# A nanobody against a DUF7352 domain-containing protein

The starting design was a 121-residue nanobody, and its target was a DUF7352 domain-containing protein, possibly just one domain of it.

Target sequence: MARILKHKIPAASEFTLPLHEGSKLLKLDVVNEKAYIWALEDESKPQRGVKFRMVMTGEEINLEPYMMYIGTFILFNGSFVGHLFVDTSVPMPIYEGI

Starting nanobody: QVQLVESGGGLVQAGGSLRLSCAASGRTSGILAYGWFRQAPGKEREFVAVVNLKIGGTDYAHSVKGRFTISRDNAKNTVYLQMNSLKPEDTAVYYCAVLSSDDYGYWSLYWGQGTQVTVSS

Predicted structure:
Amino acid sequence: MARILKHKIPAASEFTLPLHEGSKLLKLDVVNEKAYIWALEDESKPQRGVKFRMVMTGEEINLEPYMMYIGTFILFNGSFVGHLFVDTSVPMPIYEGI
Amino acid sequence: QVQLVESGGGLVQAGGSLRLSCAASGRTSGILAYGWFRQAPGKEREFVAVVNLKIGGTDYAHSVKGRFTISRDNAKNTVYLQMNSLKPEDTAVYYCAVLSSDDYGYWSLYWGQGTQVTVSS
């Protein structure tokens, strides 16, 4: 049975979340100055470490083709803008970017 | 936790200059960005300036660009706002703010108490 689960985004440029296989990333948003990602997850499936990168507007980066954009979150009353990408290069469930 | 203390506010004539300071103390190793915001009576709090410690860049509101400069002293965990060519519309309470990690490793905003800047005609 699948559920939508909420995961708080760590304050880091790289991080890993334990997500169940076949999870679909639904939304990246900010609630009460905290950033979250919601995912549709089937808890009957095994969890996998899913790697993410957060980059800020204006940051010099070299993104590999396997880094898929998920969304953008805004903190600091509009002065901090983080863009979140997921690493699809490992044997992980494929996430459809929206 | 991060504690922020602003100083340097006051009364100044139009065309004058003022330098605000913001000293950060406590858990300062997680600070990603320092910012200055302001709120005039009857208006919403608005962005003024930010310095990002990770990418080293600065950004400014259109209304202050070319007149205000944000800078920092890493040794003292202090950020400054140099305000030049002040105008009456710059009158506001100025707030220092930081974007930092909290004790649990998540993003959090910390605000100072504010310092009043009044620009007379």
């Amino acid at each position: 049975m699948a559920r939508i689960l909420k995961h708080k985004i760590p304050a880091a440029s790289e991080f890993t979340l334990p997500l169940h296989e076949g999870s679909k990333l639904l939304k990246l948003d900010v609630v009460n100055e905290k950033a979250y990602i919601w995912a549709l997850e089937d808890e009957s499936k095994p969890q996998r470490g899913v790697k993410f990168r957060m980059v800020m507007t204006g940051e010099e980066i070299n993104l590999e083709p396997y880094m898929m954009y998920i969304g953008t979150f805004i903190l600091f009353n509009g002065s901090f803008v983080g863009h979140l990408f997921v690493d699809t290069s490992v044997p992980m469930p494929i996430y459809e970017g929206i | 936790q991060v504690q922020l203390v602003e100083s340097g506010g006051g009364l100044v004539q139009a065309g004058g200059s003022l330098r605000l300071s913001c000293a950060a103390s406590g858990r300062t190793s997680g600070i990603l960005a320092y910012g200055w915001f302001r709120q005039a009576p009857g208006k919403e709090r608005e962005f003024v300036a930010v310095v990002n410690l990770k990418i080293g860049g600065t950004d400014y509101a259109h209304s202050v660009k070319g007149r205000f400069t944000i800078s920092r002293d890493n040794a003292k965990n202090t950020v400054y706002l140099q305000m030049n060519s002040l105008k009456p519309e710059d009158t506001a309470v100025y707030y220092c703010a930081v974007l930092s990690s909290d004790d649990y490793g998540y993003w959090s905003l910390y605000w100072g108490q504010g310092t009043q800047v009044t620009v007379s005609s």

All structures were computed, and the effect of each substitution was inferred from how a prediction rated the interface, with nothing measured. Numbering runs sequentially along each chain and follows no antibody scheme.

The nanobody sat over a largely hydrophobic patch of strands and loops. Its A33, F37, V50, A97, L99 and L109 surrounded target F76. In CDR3, G105 made a backbone hydrogen bond with target A11, Y106 lay along target K8, I9 and P10, and W107 rested against target A11, M54, L75 and F80. CDR2 covered target M56 and E59.

Each variant was made from, and compared with, the best design so far, called the template.

## 1. A33V and W107F

Against the target, A33V with W107F made for a much better predicted binder. In CDR1, V33 kept the alanine's contact with target F76 and also reached F80. In CDR3, F107 gave up the tryptophan's hydrogen bond to the target P10 backbone and its contact with M54, but nestled against P10, A11, F73, L75 and F80, retaining a backbone hydrogen bond to K34.

Binder F47, V50 and I55 lost contacts. A closer hydrophobic fit may have outweighed those losses, though neither substitution can be credited alone. Both entered the template.

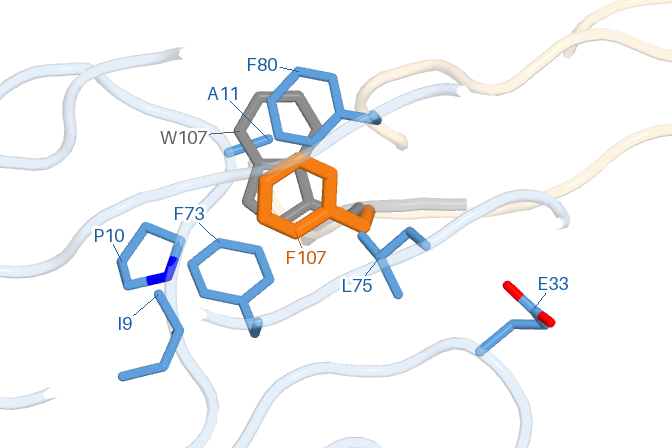
W107F among target P10, A11, F73, L75 and F80, with the old side chain gray, the new one orange and target residues blue. Only one of the repeated predictions is pictured each time, with dashes for its possible hydrogen bonds; a bond that most other predictions lack is treated as absent in the text.

## 2. I55V

With I55V in place, predicted binding was about the same as for the template. This CDR2 isoleucine had only grazed target T57, whereas the shorter valine settled against M56 and E59. The added contact brought no evident benefit, and I55 stayed.

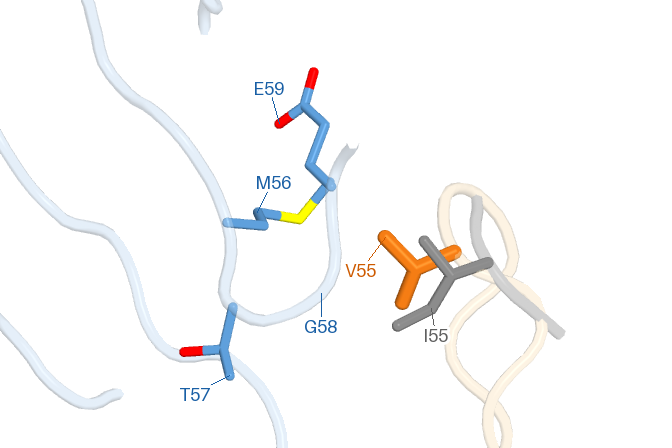
I55V beside target M56, T57, G58 and E59.

## 3. A97R

Checked in silico, A97R looked like a wash. At the base of CDR3, arginine preserved the alanine's contact with target F76 and added a salt bridge to target E33. Binder V50 regained F76, while binder F37 lost N77. There was evidently room for a long, flexible side chain, but the charge pair may only have offset the cost of accommodating it. The template kept A97.

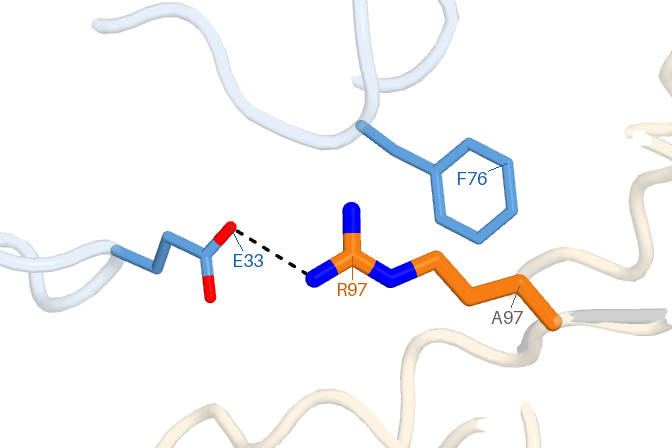
A97R with target E33 and F76.

## 4. G105D and F107L

When G105D and F107L were introduced into the template, predicted binding was greatly weakened. The variant could not be placed reliably, so its contacts are unknown. In the template, G105 had bonded to the target A11 backbone and F107 had filled the neighboring hydrophobic site. Aspartate restricts the backbone more than glycine, and leucine lacks the broad ring, so either could have hurt. Both were dropped.

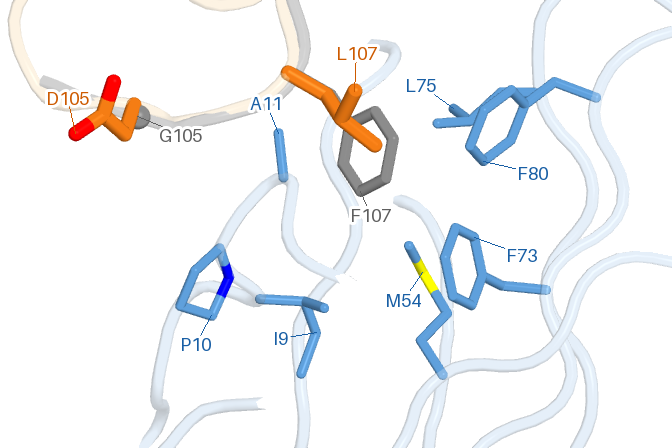
F107L and G105D, with target P10, A11, F73, L75 and F80.

## 5. G105M

G105M alone made for a far worse predicted binder. Again no trustworthy pose emerged. Glycine had contributed through its backbone bond to target A11, and it can adopt angles that other residues find costly, so I suspect CDR3 needed that freedom or that lack of bulk. The template kept G105.

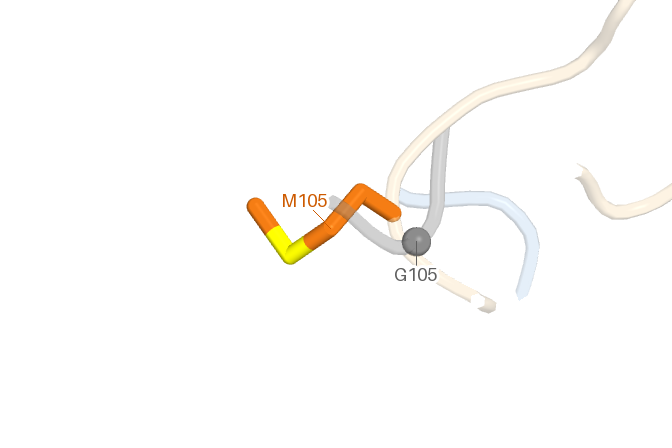
G105M, with no target residue near enough to be drawn.

## 6. S101L

With S101L in place, binding was predicted to be weaker than for the template. The CDR3 serine had just brushed target A11, and leucine made fuller contact with it. Binder D102 gained a salt bridge to target K34, but binder L32 came away from F80. The larger side chain may have shifted the loops at the expense of hydrophobic packing, and it was not kept.

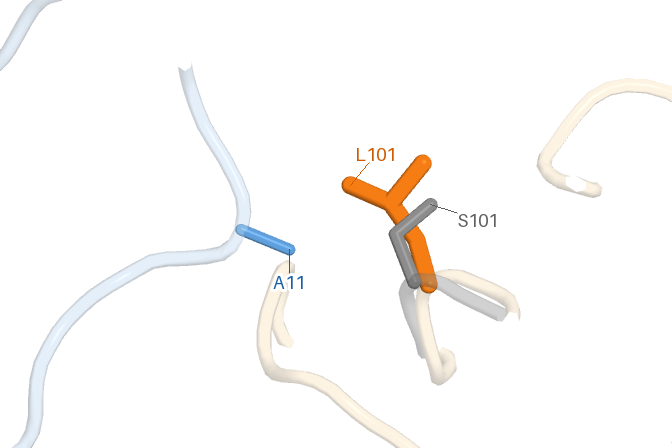
S101L next to target A11.

## 7. L32P and F107L

In silico, L32P with F107L looked like a downgrade. In CDR1, L32 had leaned on target F80, while proline held no lasting contact. L107 still met target A11, F73 and L75 and formed a backbone hydrogen bond with I9, but lost P10, F80 and the bond to K34. Binder Y106 also lost I9, although K54 and I55 gained contacts with target S13 and E59, respectively.

Both substituted positions had let go of F80, a plausible cause of the decline, and neither change was kept. The milder fall than in variant 4 hints that G105D did harm there.

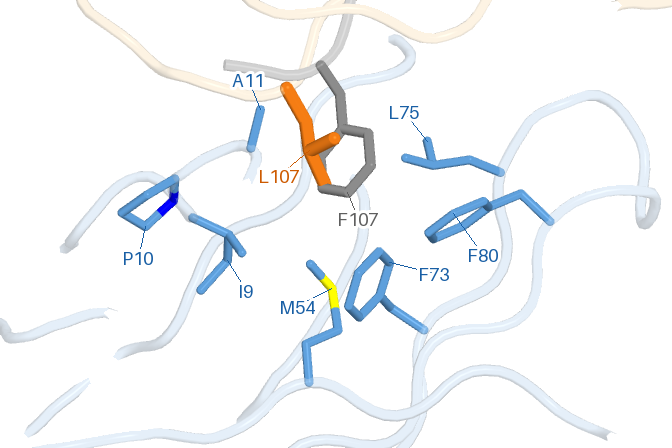
F107L with target I9, P10, A11, F73, L75 and F80.

## 8. A97L and S108Y

Introducing A97L and S108Y sharply weakened predicted binding. These CDR3 positions had been small, with A97 against target F76 and S108 at the fringe of K34, and the variant gave no dependable pose to inspect. Since arginine had been tolerated at 97, size alone there is a poor explanation. Leucine's branching or the tyrosine ring may have been to blame, and both were discarded.

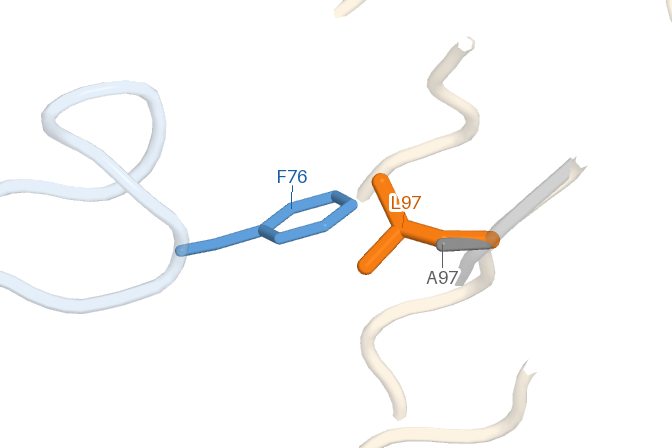
A97L near target F76, with the variant laid onto the earlier design's pose.

## 9. A97N and L109N

Together, A97N and L109N made for a worse predicted binder. N97 still lay against target F76, but N109 only skimmed E33 and F76, both of which the CDR3 leucine had contacted well. Binder V50 gained F76 and F37 lost N77. Two polar amides probably made poor neighbors for a phenyl ring, though their effects cannot be separated. The template was unchanged.

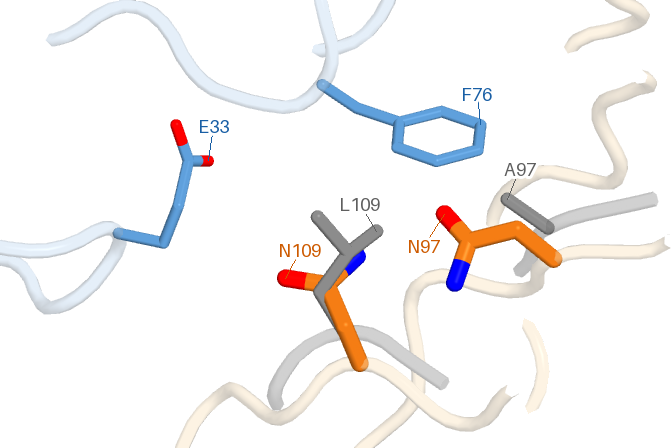
L109N and A97N around target E33 and F76.

## 10. Y34W and S108E

With Y34W and S108E in place, predicted binding was stronger than for the template. In CDR1, Y34 had made glancing contact with target F76, and tryptophan had no consistent partner on the target. In CDR3, glutamate turned the serine's marginal approach to target K34 into a salt bridge, and binder I55 also regained E59.

The charge pair is the most visible explanation, but W34 might have helped by supporting the nanobody's loops. Both were carried forward.

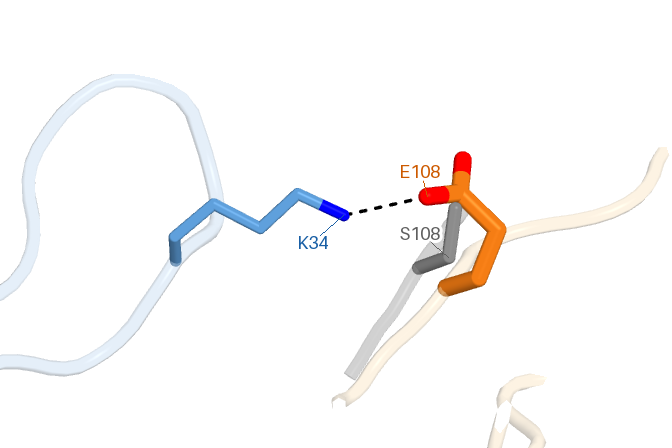
S108E beside target K34.

## 11. L109T

Checked in silico, L109T looked like an upgrade. Threonine touched target F76 just as leucine had, and binder V50 came back into contact with that ring. A compact side chain that retains a methyl group may have let F76 seat better. Still, V50 had made the same gain in variants 3 and 9 without improvement, so the contacts explain this only partly. T109 joined the template.

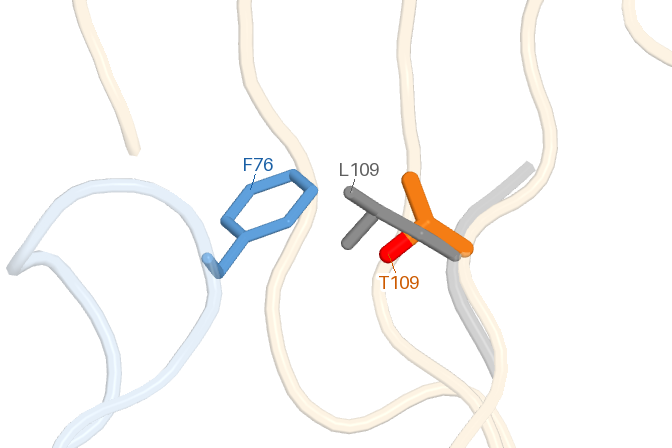
L109T against target F76.

## 12. N52I and F107I

When N52I and F107I were introduced, predicted binding fell steeply. In CDR2, isoleucine firmed up the asparagine's faint contact with target M56. I107 gained target I9 and kept P10, A11 and F73, but lost L75, F80 and the backbone bond to K34. It seemed unable to span the site as the ring had, although N52I may also have contributed. Neither was retained.

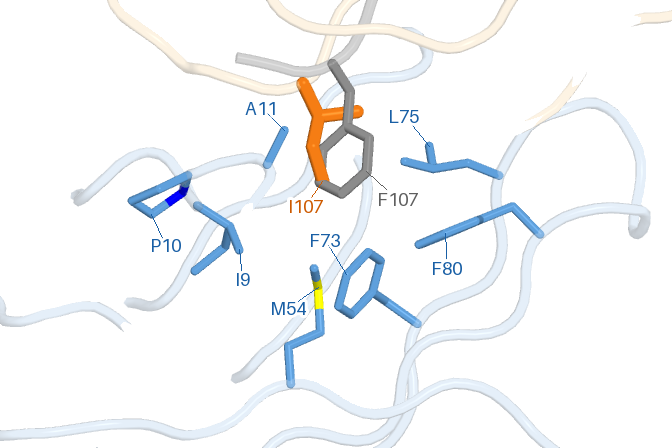
F107I with target I9, P10, A11, F73, L75 and F80.

## 13. Y106P and F107Y

The pair Y106P and F107Y made for a much worse predicted binder. P106 abandoned the tyrosine's contacts with target K8, I9 and P10 and touched K34 instead. Y107 held A11, F73, L75 and F80, but lost P10 and the backbone bond to K34. Proline may have reshaped the loop, or the added hydroxyl may have suited the hydrophobic site poorly. The template kept Y106 and F107.

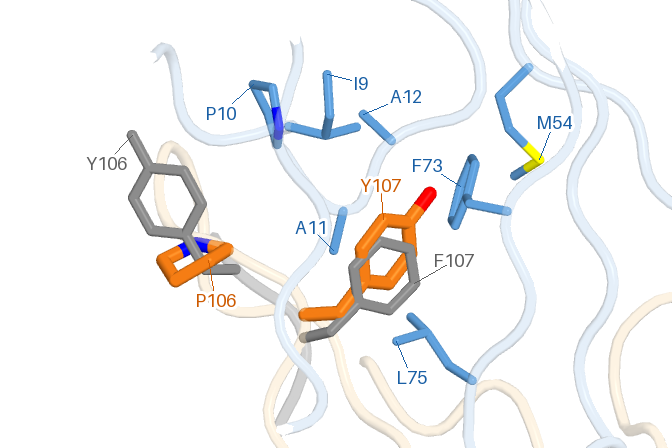
F107Y and Y106P, with target I9, P10, A11, F73 and L75.

## 14. S101A and F107S

With S101A and F107S in place, predicted binding was far weaker than for the template. No convincing arrangement of the complex emerged. S101 had scarcely reached target A11, whereas F107 had stretched from P10 across to F80. Replacing that ring with a small polar group seems the likelier cause, though it was not tested alone. Both were set aside.

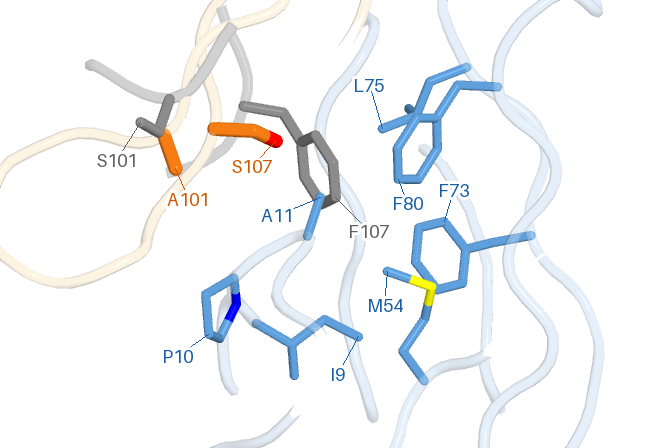
F107S and S101A, with target P10, A11, F73, L75 and F80.

## 15. Y104D and T109R

In silico, Y104D with T109R looked like a step down. Neither tyrosine nor aspartate at CDR3 position 104 engaged the target steadily. R109 kept the threonine's contact with target F76 and added a salt bridge to E33 and a hydrogen bond to N77. These gains do not explain the decline; arginine may have been costly to desolvate, or Y104 may have supported the loop. Neither substitution was kept.

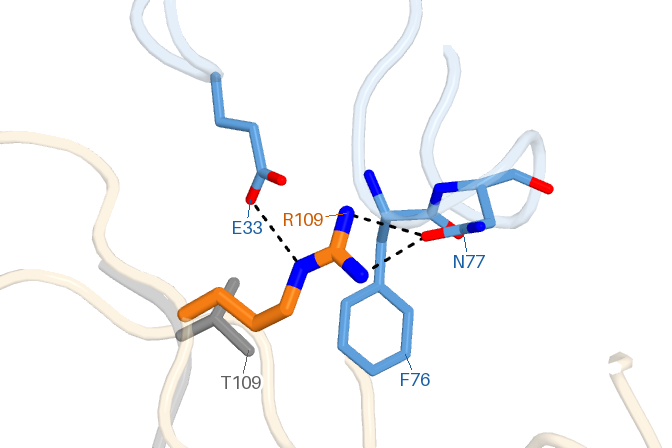
T109R with target E33, F76 and N77.

## 16. L99F

Introducing L99F weakened predicted binding. Phenylalanine at this CDR3 position met the same target residues as leucine, L75, F76 and F80, but binder V50 lost F76. The larger, stiffer ring probably crowded a space that leucine already filled, so L99 stayed.

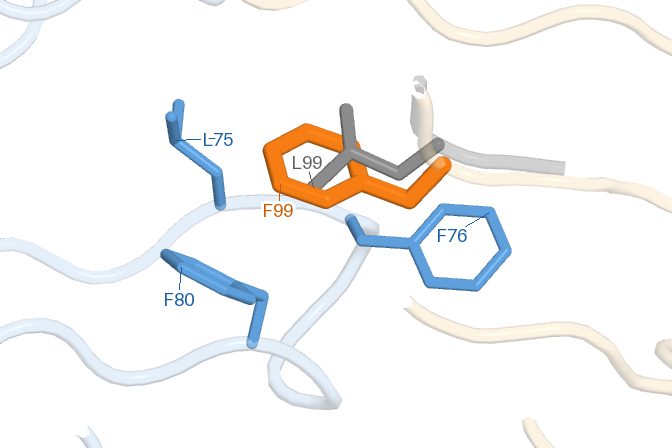
L99F against target L75, F76 and F80.

## 17. K54I and Y106E

Against the target, K54I with Y106E made for a far worse predicted binder. In CDR2, isoleucine rested on target M56 as lysine had. E106 formed a salt bridge with target K8 but lost I9 and P10, while binder F107 picked up M54. A charge pair seemed a poor exchange for the tyrosine's broad face, although losing the lysine could also have mattered. Both were dropped.

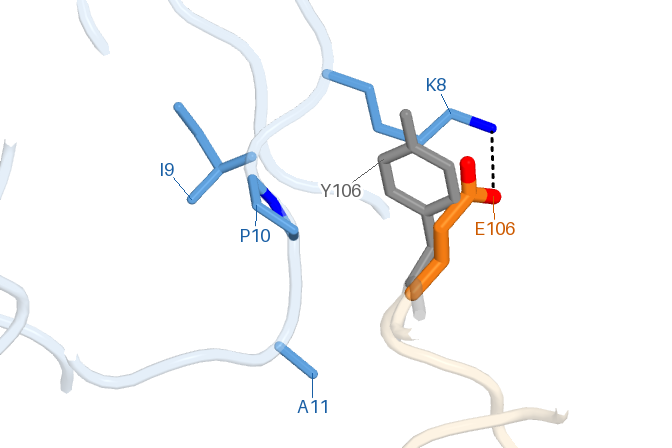
Y106E beside target K8, I9, P10 and A11.

## 18. G105E

With G105E in place, predicted binding was much weaker than for the template. Glutamate preserved the backbone hydrogen bond to target A11, yet binder F107 slipped off P10. That bond alone was evidently insufficient. Aspartate, methionine and glutamate here had all accompanied large losses, suggesting that the loop relied on glycine for its shape. G105 remained.

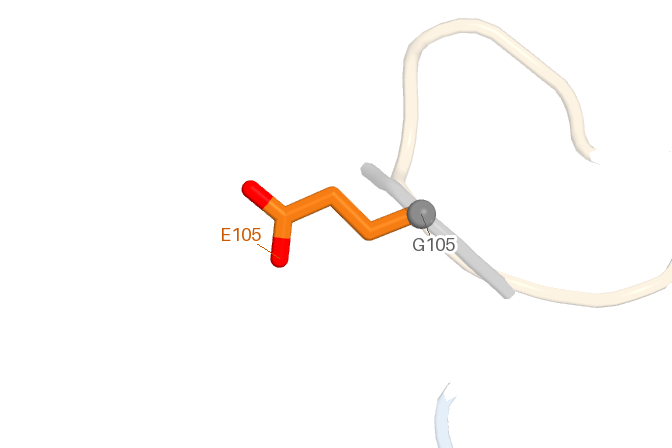
G105E, with no target residue lying within drawing range.

## The best design

The best design was variant 11, carrying A33V, Y34W, W107F, S108E and L109T. It was predicted to bind far better than the start, with a confidently modelled interface.

Final nanobody: QVQLVESGGGLVQAGGSLRLSCAASGRTSGILVWGWFRQAPGKEREFVAVVNLKIGGTDYAHSVKGRFTISRDNAKNTVYLQMNSLKPEDTAVYYCAVLSSDDYGYFETYWGQGTQVTVSS

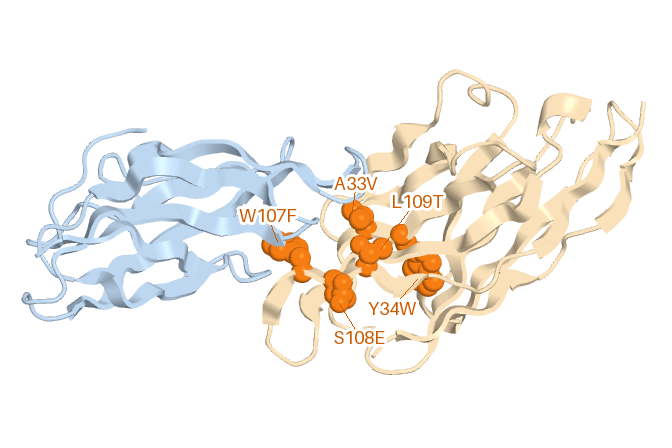
The final complex, with the target pale blue, the binder pale orange and side chains that differ from the start shown as orange spheres.

## What this target wants

The predictions favor close hydrophobic packing around target L75, F76 and F80. Binder L32, V33, F37, V50, A97, L99 and T109 supplied it, with leucine preferred to phenylalanine at 99 and threonine to leucine at 109.

They also favor a particular CDR3 stretch: glycine at 105 bonding to the target A11 backbone, tyrosine at 106 along K8 to P10, and phenylalanine at 107 bridging P10, A11, F73, L75 and F80. Glutamate at 108, paired with target K34, completed it, though its benefit was never separated from that of W34.

The changes to avoid, on these predictions, are adding a side chain at 105, removing the rings at 106 or 107, adding bulk at 99 or 101, and giving up contact with target F80. The evidence for 106 and 107 came from paired substitutions. New salt bridges to target E33 or K8 came with no predicted gain, so they appear worth less than preserving the hydrophobic fit.